Mutating a nanobody against a fish Kazal-like domain

The starting design was a 124-residue nanobody, modelled with all three CDR loops and part of its framework against a Kazal-like domain-containing protein from teleost fish. All structures and binding effects described here were computed, not measured in a laboratory.

Target sequence: LMTELFSLLFLLVIKVNLSREPLCPQMEIAACPMNFAPVCGSDGNTYANECTLCVRSRKIKMEILIAKEESC

Starting nanobody: DVQLVESGGGLVQPGGSLRLSCAYSGSINSIFVMDWYRQAPGKERELVAGILIVGPGYADSTNYADSVKGRFTISRDSAKNTVYLQMNSLKPEDTAVYYCNADAIIRNRVYEYWGQGTQVTVSS

A model of the two together, with the target as the first chain:
């Protein structure tokens, strides 16, 4: 039982640690490229590029990590 | 440049339904998110629902405030350049001015746009 709980916790930690912090400015985001380079946010949403994820994260005041370097 | 015009507000009894519309125009292909916010008298403006516009071949992604989950539905009709907020099972606490909001990227700059607001009143 303890071993199974540790294995589940380990898999959950690995899954969470595979997410990365987006490279977001610490200040108001005034510029974004218009490129299509989709990422999957930790919120379960696909963003057209990392910059749009950053704009959204800052606007709604929610930490959104990058779960995948592709669409969800 | 983007312009937003809300419509569909009004007076409704508790338990009733309304559908708000937000018609968007101008640089419409630049929009990457549209939100509905609301502001009740004496309160801070709060996010109600949002729709992320990802791009061709991708479904829009939606999100909701906990207070409206299961009762409100945001949707988009791209042929009509309109975002909708379907509001069901309305309660007196839903009374507010509802605002359409959009974020857009135009020539690599981020812009935010607001509509004029539409009043929703839920009262007996």
């Amino acid at each position: 039982l303890m071993t199974e709980l540790f294995s589940l916790l380990f898999l959950l930690v690995i899954k969470v640690n595979l997410s990365r912090e987006p490279l977001c400015p610490q200040m108001e985001i005034a510029a974004c490229p218009m490129n299509f380079a989709p990422v999957c946010g930790s919120d379960g949403n696909t963003y057209a590029n990392e910059c749009t994820l950053c704009v959204r994260s800052r606007k709604i005041k929610m930490e959104i990590l990058i779960a995948k370097e592709e669409s969800c | 440049d983007v312009q937003l015009v809300e419509s569909g507000g009004g007076l409704v009894q508790p338990g009733g339904s309304l559908r708000l519309s937000c018609a968007y125009s101008g640089s419409i292909n630049s929009i990457f998110v549209m939100d509905w916010y609301r502001q009740a008298p004496g309160k801070e403006r709060e996010l109600v629902a949002g729709i992320l516009i990802v791009g061709p071949g991708y479904a829009d992604s939606t999100n909701y405030a906990d207070s409206v989950k299961g009762r409100f539905t945001i949707s988009r009709d791209s042929a009509k350049n309109t975002v909708y907020l379907q509001m069901n099972s309305l309660k007196p606490e839903d009374t507010a001015v509802y605002y359409c909001n959009a974020d857009a990227i135009i020539r690599n700059r981020v812009y935010e746009y607001w509509g004029q607001g539409t009043q929703v009143t839920v009262s007996s």

Residues are numbered sequentially along each chain, not by an antibody scheme. The nanobody's Asp35, Asp103 and Glu112 formed salt bridges with Lys59 on a target helix, and Asp35 also reached the target's Arg56. CDR2 lay against the target's Phe36 and the strand from Asn45 to Tyr47, while CDR3 ran alongside the target loop from Ala30 to Met34. Each round mutated the best design so far, called the parent sequence.

Round 1 changed the nanobody's Asp103 to Glu, in CDR3, and the variant was predicted to bind about as well as the parent sequence. Either acid lay against the target's Lys59 and formed a salt bridge with it, so the extra length seemed to add nothing. Asp103 stayed.

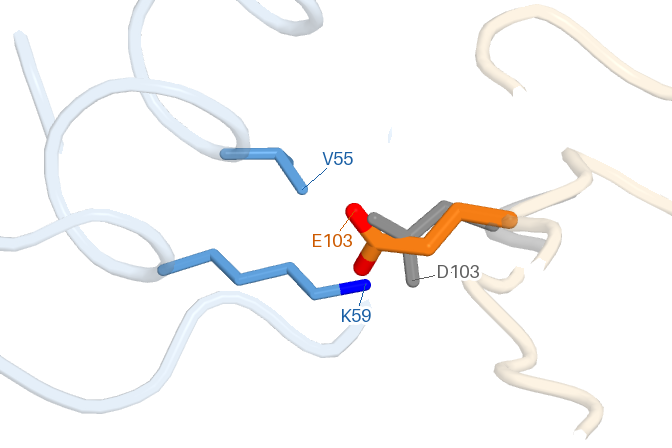
Asp103 to Glu near Val55 and Lys59, with the old side chain gray, the new one orange and target residues blue. Dashes in these pictures mark polar contacts in a single prediction; the discussion ignores those that don't recur across predictions.

Round 2 combined Leu52 to Ile in CDR2 with Arg107 to Gly in CDR3. Computed binding was about the same, and neither was kept. Isoleucine met the target's Asn45 and Tyr47 as leucine had, and position 107 only grazed the target's Met34 with or without a side chain.

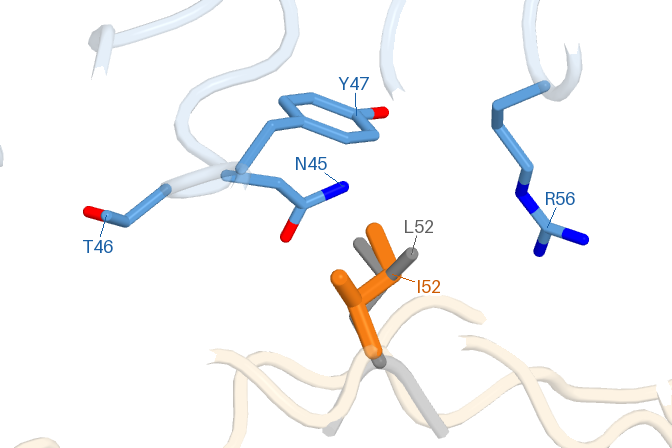
Leu52 to Ile beside the target's Asn45, Thr46, Tyr47 and Arg56.

Round 3 paired Gly50 to Gln in CDR2 with Asn108 to Tyr in CDR3. Predicted affinity was far lower than that of the parent sequence, and both were dropped. Gly50 had brushed the target's Arg56, and Asn108 had shared a backbone hydrogen bond with the target's Cys32. The variant could not be placed reliably, leaving no new contacts to show which mutation did the damage.

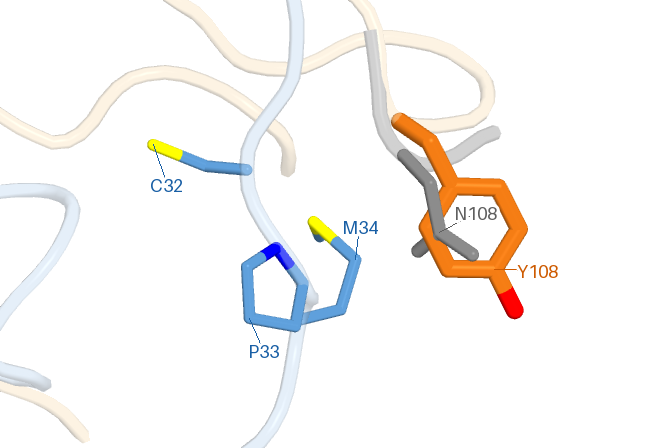
Asn108 to Tyr beside the target's Cys32, Pro33 and Met34.

Following Glu112 to Gly in round 4, the target was expected to be bound about as well as before. This CDR3 position lost its salt bridge to the target's Lys59, perhaps cheaply because Asp35 and Asp103 already paired with that lysine. Glu112 was retained.

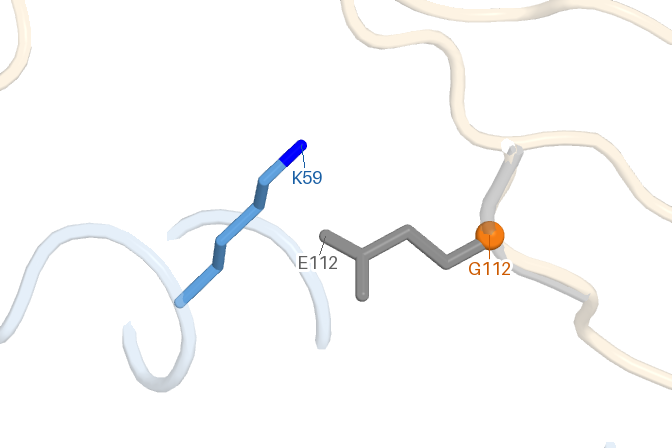
Glu112 to Gly near the target's Lys59.

Round 5 changed Ile105 to Arg in CDR3, giving a variant predicted to bind less avidly than the parent sequence. Arginine preserved isoleucine's contacts with the target's Cys32 and Met34, reached Thr52 and hydrogen bonded to the Pro33 backbone. The nanobody's Asn108 also gained a bond to the Met34 backbone. These gains did not explain the result, though partly burying a charge may have been costly. Ile105 stayed.

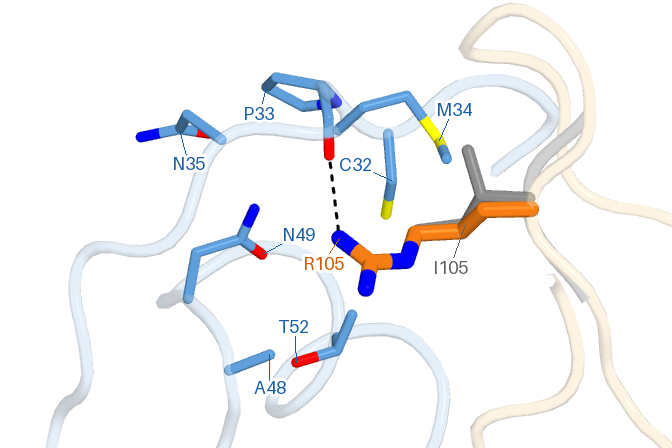
Ile105 to Arg among target residues including Cys32, Pro33, Met34 and Thr52.

Round 6 brought Val54 to Trp in CDR2 and Asn108 to Asp in CDR3. Modelled binding was far weaker, and the pair was discarded. Valine had rested against the target's Phe36 and Thr46, and Asn108 had bonded to its Cys32 backbone, but no dependable arrangement emerged for the variant. Bulk at 54, charge at 108 or both could have been responsible.

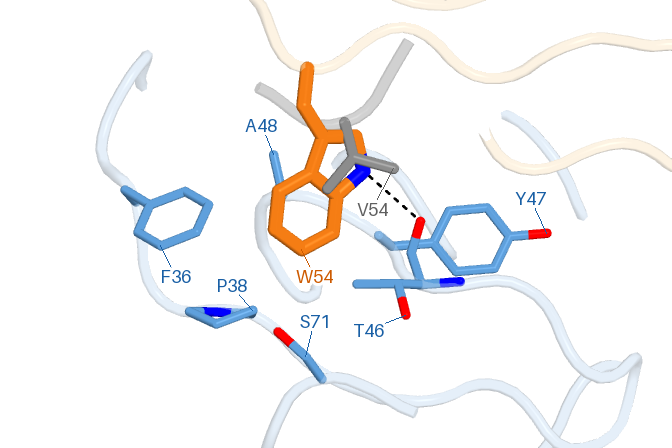
Val54 to Trp among target residues including Phe36, Thr46 and Ala48.

Round 7 joined Asp35 to Asn in CDR1 with Gly50 to His in CDR2. Computed affinity was far lower, so neither was kept. Asp35's salt bridges to the target's Arg56 and Lys59 gave way to a hydrogen bond with Arg56. His50 leaned on that arginine and hydrogen bonded to it and to the target's Asn45, while the nanobody's Asn63 lost its bond to Arg56. The missing negative charge was a plausible cause, but histidine could not be ruled out.

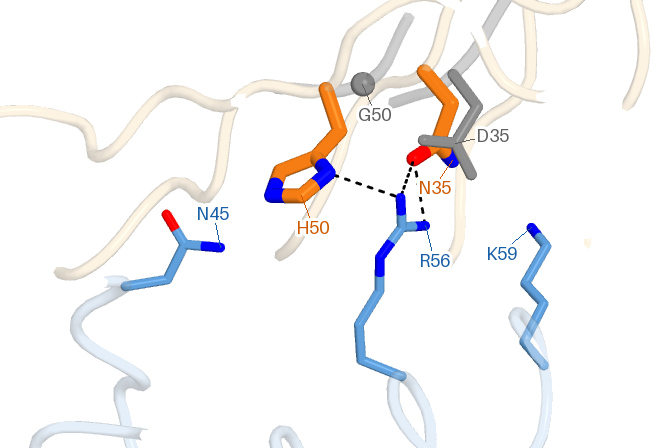
Asp35 to Asn and Gly50 to His with the target's Asn45, Arg56 and Lys59.

After Asp35 to Ser and Ile105 to Pro in round 8, the target was predicted to be bound far worse, and the parent sequence stood. The variant had no trustworthy placement. Serine lacks the charge that paired with the target's Arg56 and Lys59, and proline might have distorted CDR3 beside the target's Cys32 and Met34, but the effects could not be separated.

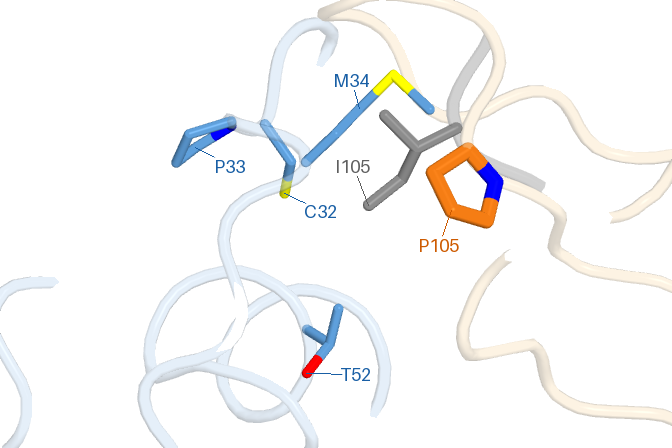
Ile105 to Pro, laid onto the earlier design's pose, near the target's Cys32, Pro33, Met34 and Thr52.

Round 9 changed Gly50 to Trp in CDR2, and the variant was expected to bind more avidly than the parent sequence. Where glycine had hardly reached the target's Arg56, tryptophan lay against it, and a broad aromatic ring generally suits arginine's flat charged group. The nanobody's Asp103 gained a salt bridge to Arg56, and its Asn63 switched its hydrogen bond from Arg56 to the target's Asn45. Both the filled space and this rearrangement may have helped. Trp50 was carried forward.

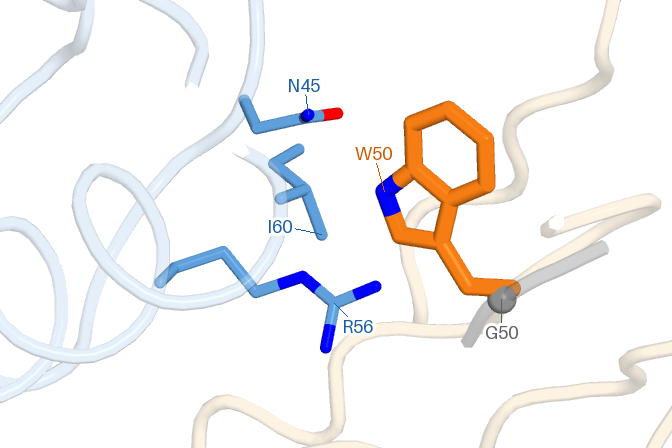
Gly50 to Trp beside the target's Asn45, Arg56 and Ile60.

In round 10, predicted binding after Leu52 to Val was stronger, and valine entered the parent sequence. The smaller CDR2 side chain still touched the target's Asn45 and Tyr47, while over in CDR3, Asn108 gained contact with the target's Met34. The local contacts offered no clear explanation.

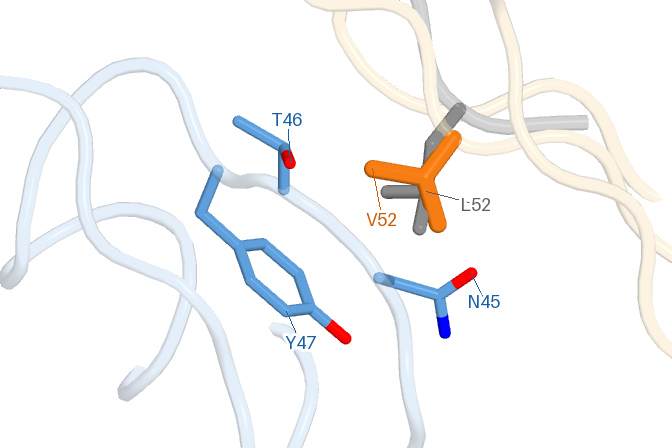
Leu52 to Val against the target's Asn45, Thr46 and Tyr47.

Round 11 changed Phe32 to Trp in CDR1, and modelled affinity was about the same. The larger ring added the target's Tyr47 and Arg56 to existing contacts with Thr52 and Val55, but the nanobody's Val52 lost touch with Tyr47, possibly an even trade. Phe32 stayed.

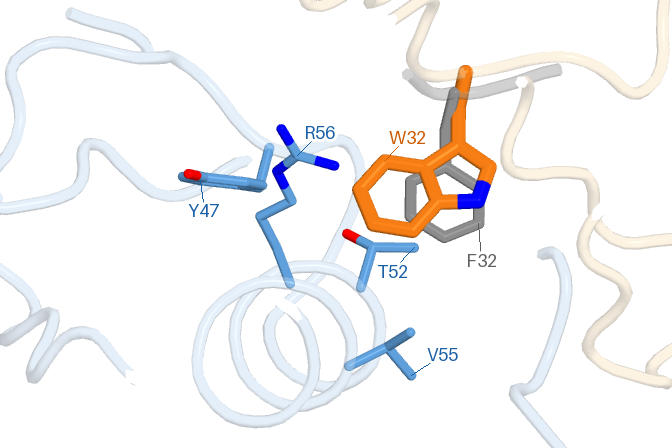
Phe32 to Trp with the target's Tyr47, Thr52, Val55 and Arg56.

Following Val33 to Ala in CDR1 and Asn108 to Gly in CDR3, in round 12, the target was predicted to be bound better, and both were adopted. Alanine touched the target's Arg56 as valine had. Glycine kept the backbone bond to the target's Cys32 but gave up asparagine's packing and hydrogen bonding with Met34. The nanobody's Phe32 gained contact with Arg56, its Trp50 left Arg56 and picked up the target's Met62, and its Ser61 lost a hydrogen bond to the target's Asn45. Smaller side chains may have let the interface resettle, though neither mutation could be credited alone.

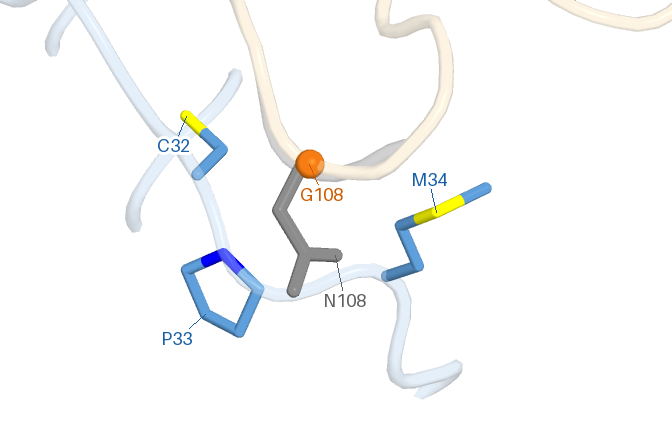
Asn108 to Gly beside the target's Cys32, Pro33 and Met34.

Round 13 combined Trp50 to Gly with Val54 to Leu, both in CDR2. The variant was computed to bind far less avidly and was set aside. Tryptophan's contacts with the target's Ile60 and Met62 vanished, and leucine kept the target's Thr46 but traded Phe36 for Ala48. Among other shifts, the nanobody's Phe32 came away from the target's Thr52 and Arg56. Given round 9, losing tryptophan probably mattered, although leucine may have contributed.

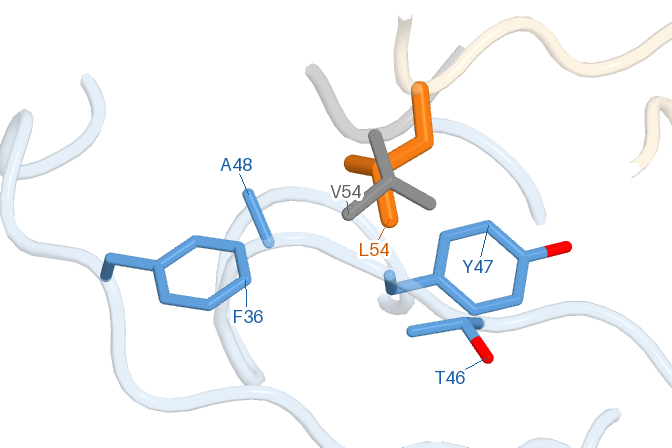
Val54 to Leu with the target's Phe36, Thr46, Tyr47 and Ala48.

In round 14, predicted binding after Arg109 to Asn was essentially unchanged. Both side chains at this CDR3 position only skimmed the target's Ala30 and Ala31, suggesting little was at stake. Arg109 remained.

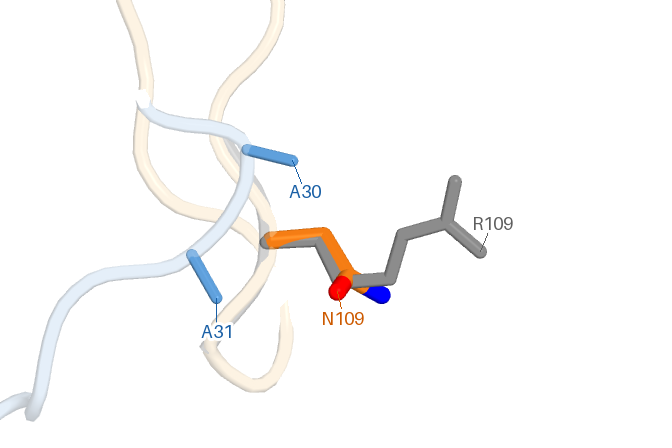
Arg109 to Asn near the target's Ala30 and Ala31.

Round 15 changed Val110 to Ile in CDR3, and expected affinity roughly matched that of the parent sequence. Either residue made a backbone hydrogen bond to the target's Ala30 and nestled against Ala30, Ala31, Cys32 and Val55. The added carbon found no new partner, and Val110 stayed.

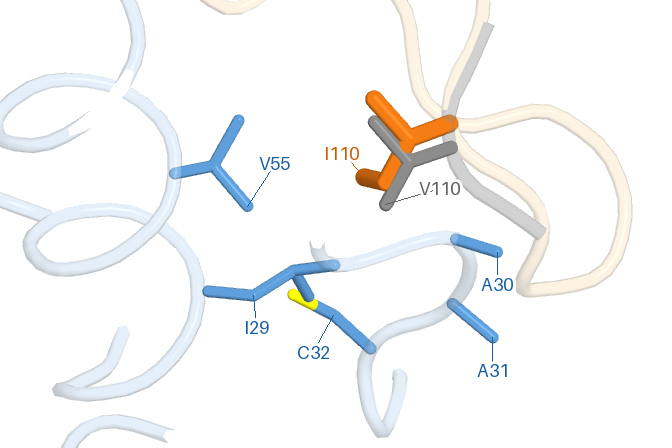
Val110 to Ile among the target's Ile29, Ala30, Ala31, Cys32 and Val55.

After Asn101 to Gln in round 16, the target was predicted to be held about as well as before. The longer CDR3 amide still hydrogen bonded to the target's Lys59, whose flexibility may have accommodated either length. Asn101 was retained.

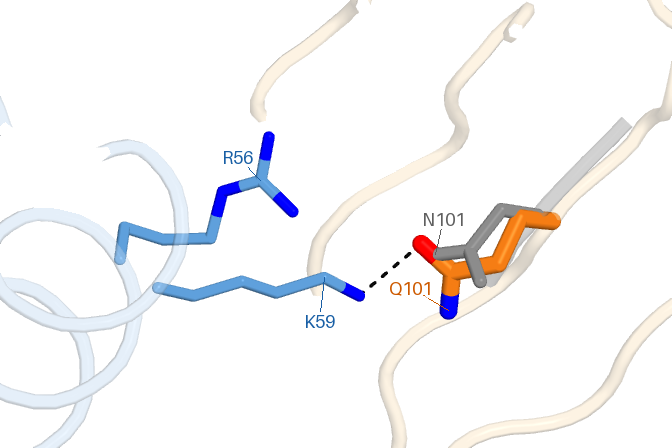
Asn101 to Gln near the target's Arg56 and Lys59.

Round 17 changed Arg107 to Tyr in CDR3, and the variant was modelled as binding about as well as the parent sequence. Like arginine and the earlier glycine, tyrosine scarcely met the target's Met34, consistent with a peripheral position. Arg107 stayed.

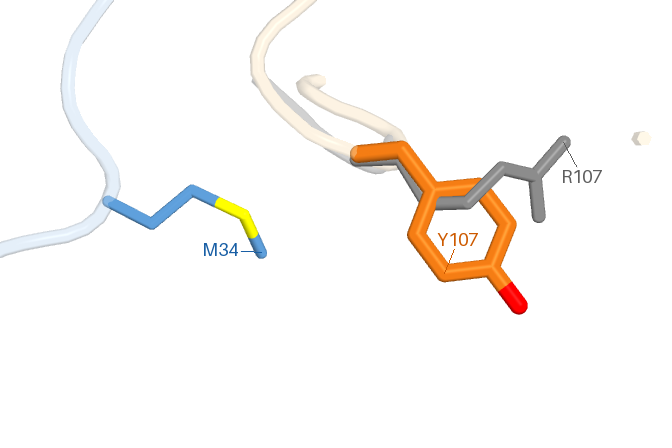
Arg107 to Tyr near the target's Met34.

The best design overall came from round 12 and carried Val33 to Ala, Gly50 to Trp, Leu52 to Val and Asn108 to Gly. It was predicted to bind far better than the starting nanobody, with a confidently modelled interface.

Final nanobody: DVQLVESGGGLVQPGGSLRLSCAYSGSINSIFAMDWYRQAPGKERELVAWIVIVGPGYADSTNYADSVKGRFTISRDSAKNTVYLQMNSLKPEDTAVYYCNADAIIRGRVYEYWGQGTQVTVSS

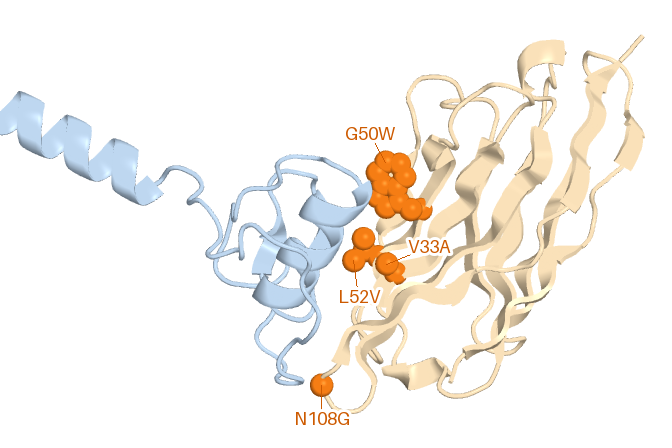
The whole final complex, with the target pale blue, the nanobody pale orange and side chains that differ from the start as orange spheres.

The predictions favored a binder that met the target's Arg56 and Lys59 with acids at 35 and 103, supported by an amide at 101, while the acid at 112 appeared dispensable. Around these they favored nonpolar packing: an aromatic ring at 32 against the target helix, tryptophan at 50 by the target's Ile60 and Met62, and compact valines at 52 and 54 along its strand. In the best model, CDR3 held the target loop through backbone bonds at 108 and 110 and branched hydrophobic side chains at 105 and 110. Alanine at 33 and glycine at 108 were favored as a pair, and 107 and 109 mattered little.

The predictions argued against arginine at 105. Less certainly, because these mutations came only in pairs, they also argued against removing the charge at 35, enlarging 54, or placing glutamine or histidine at 50, proline at 105, or tyrosine or aspartate at 108.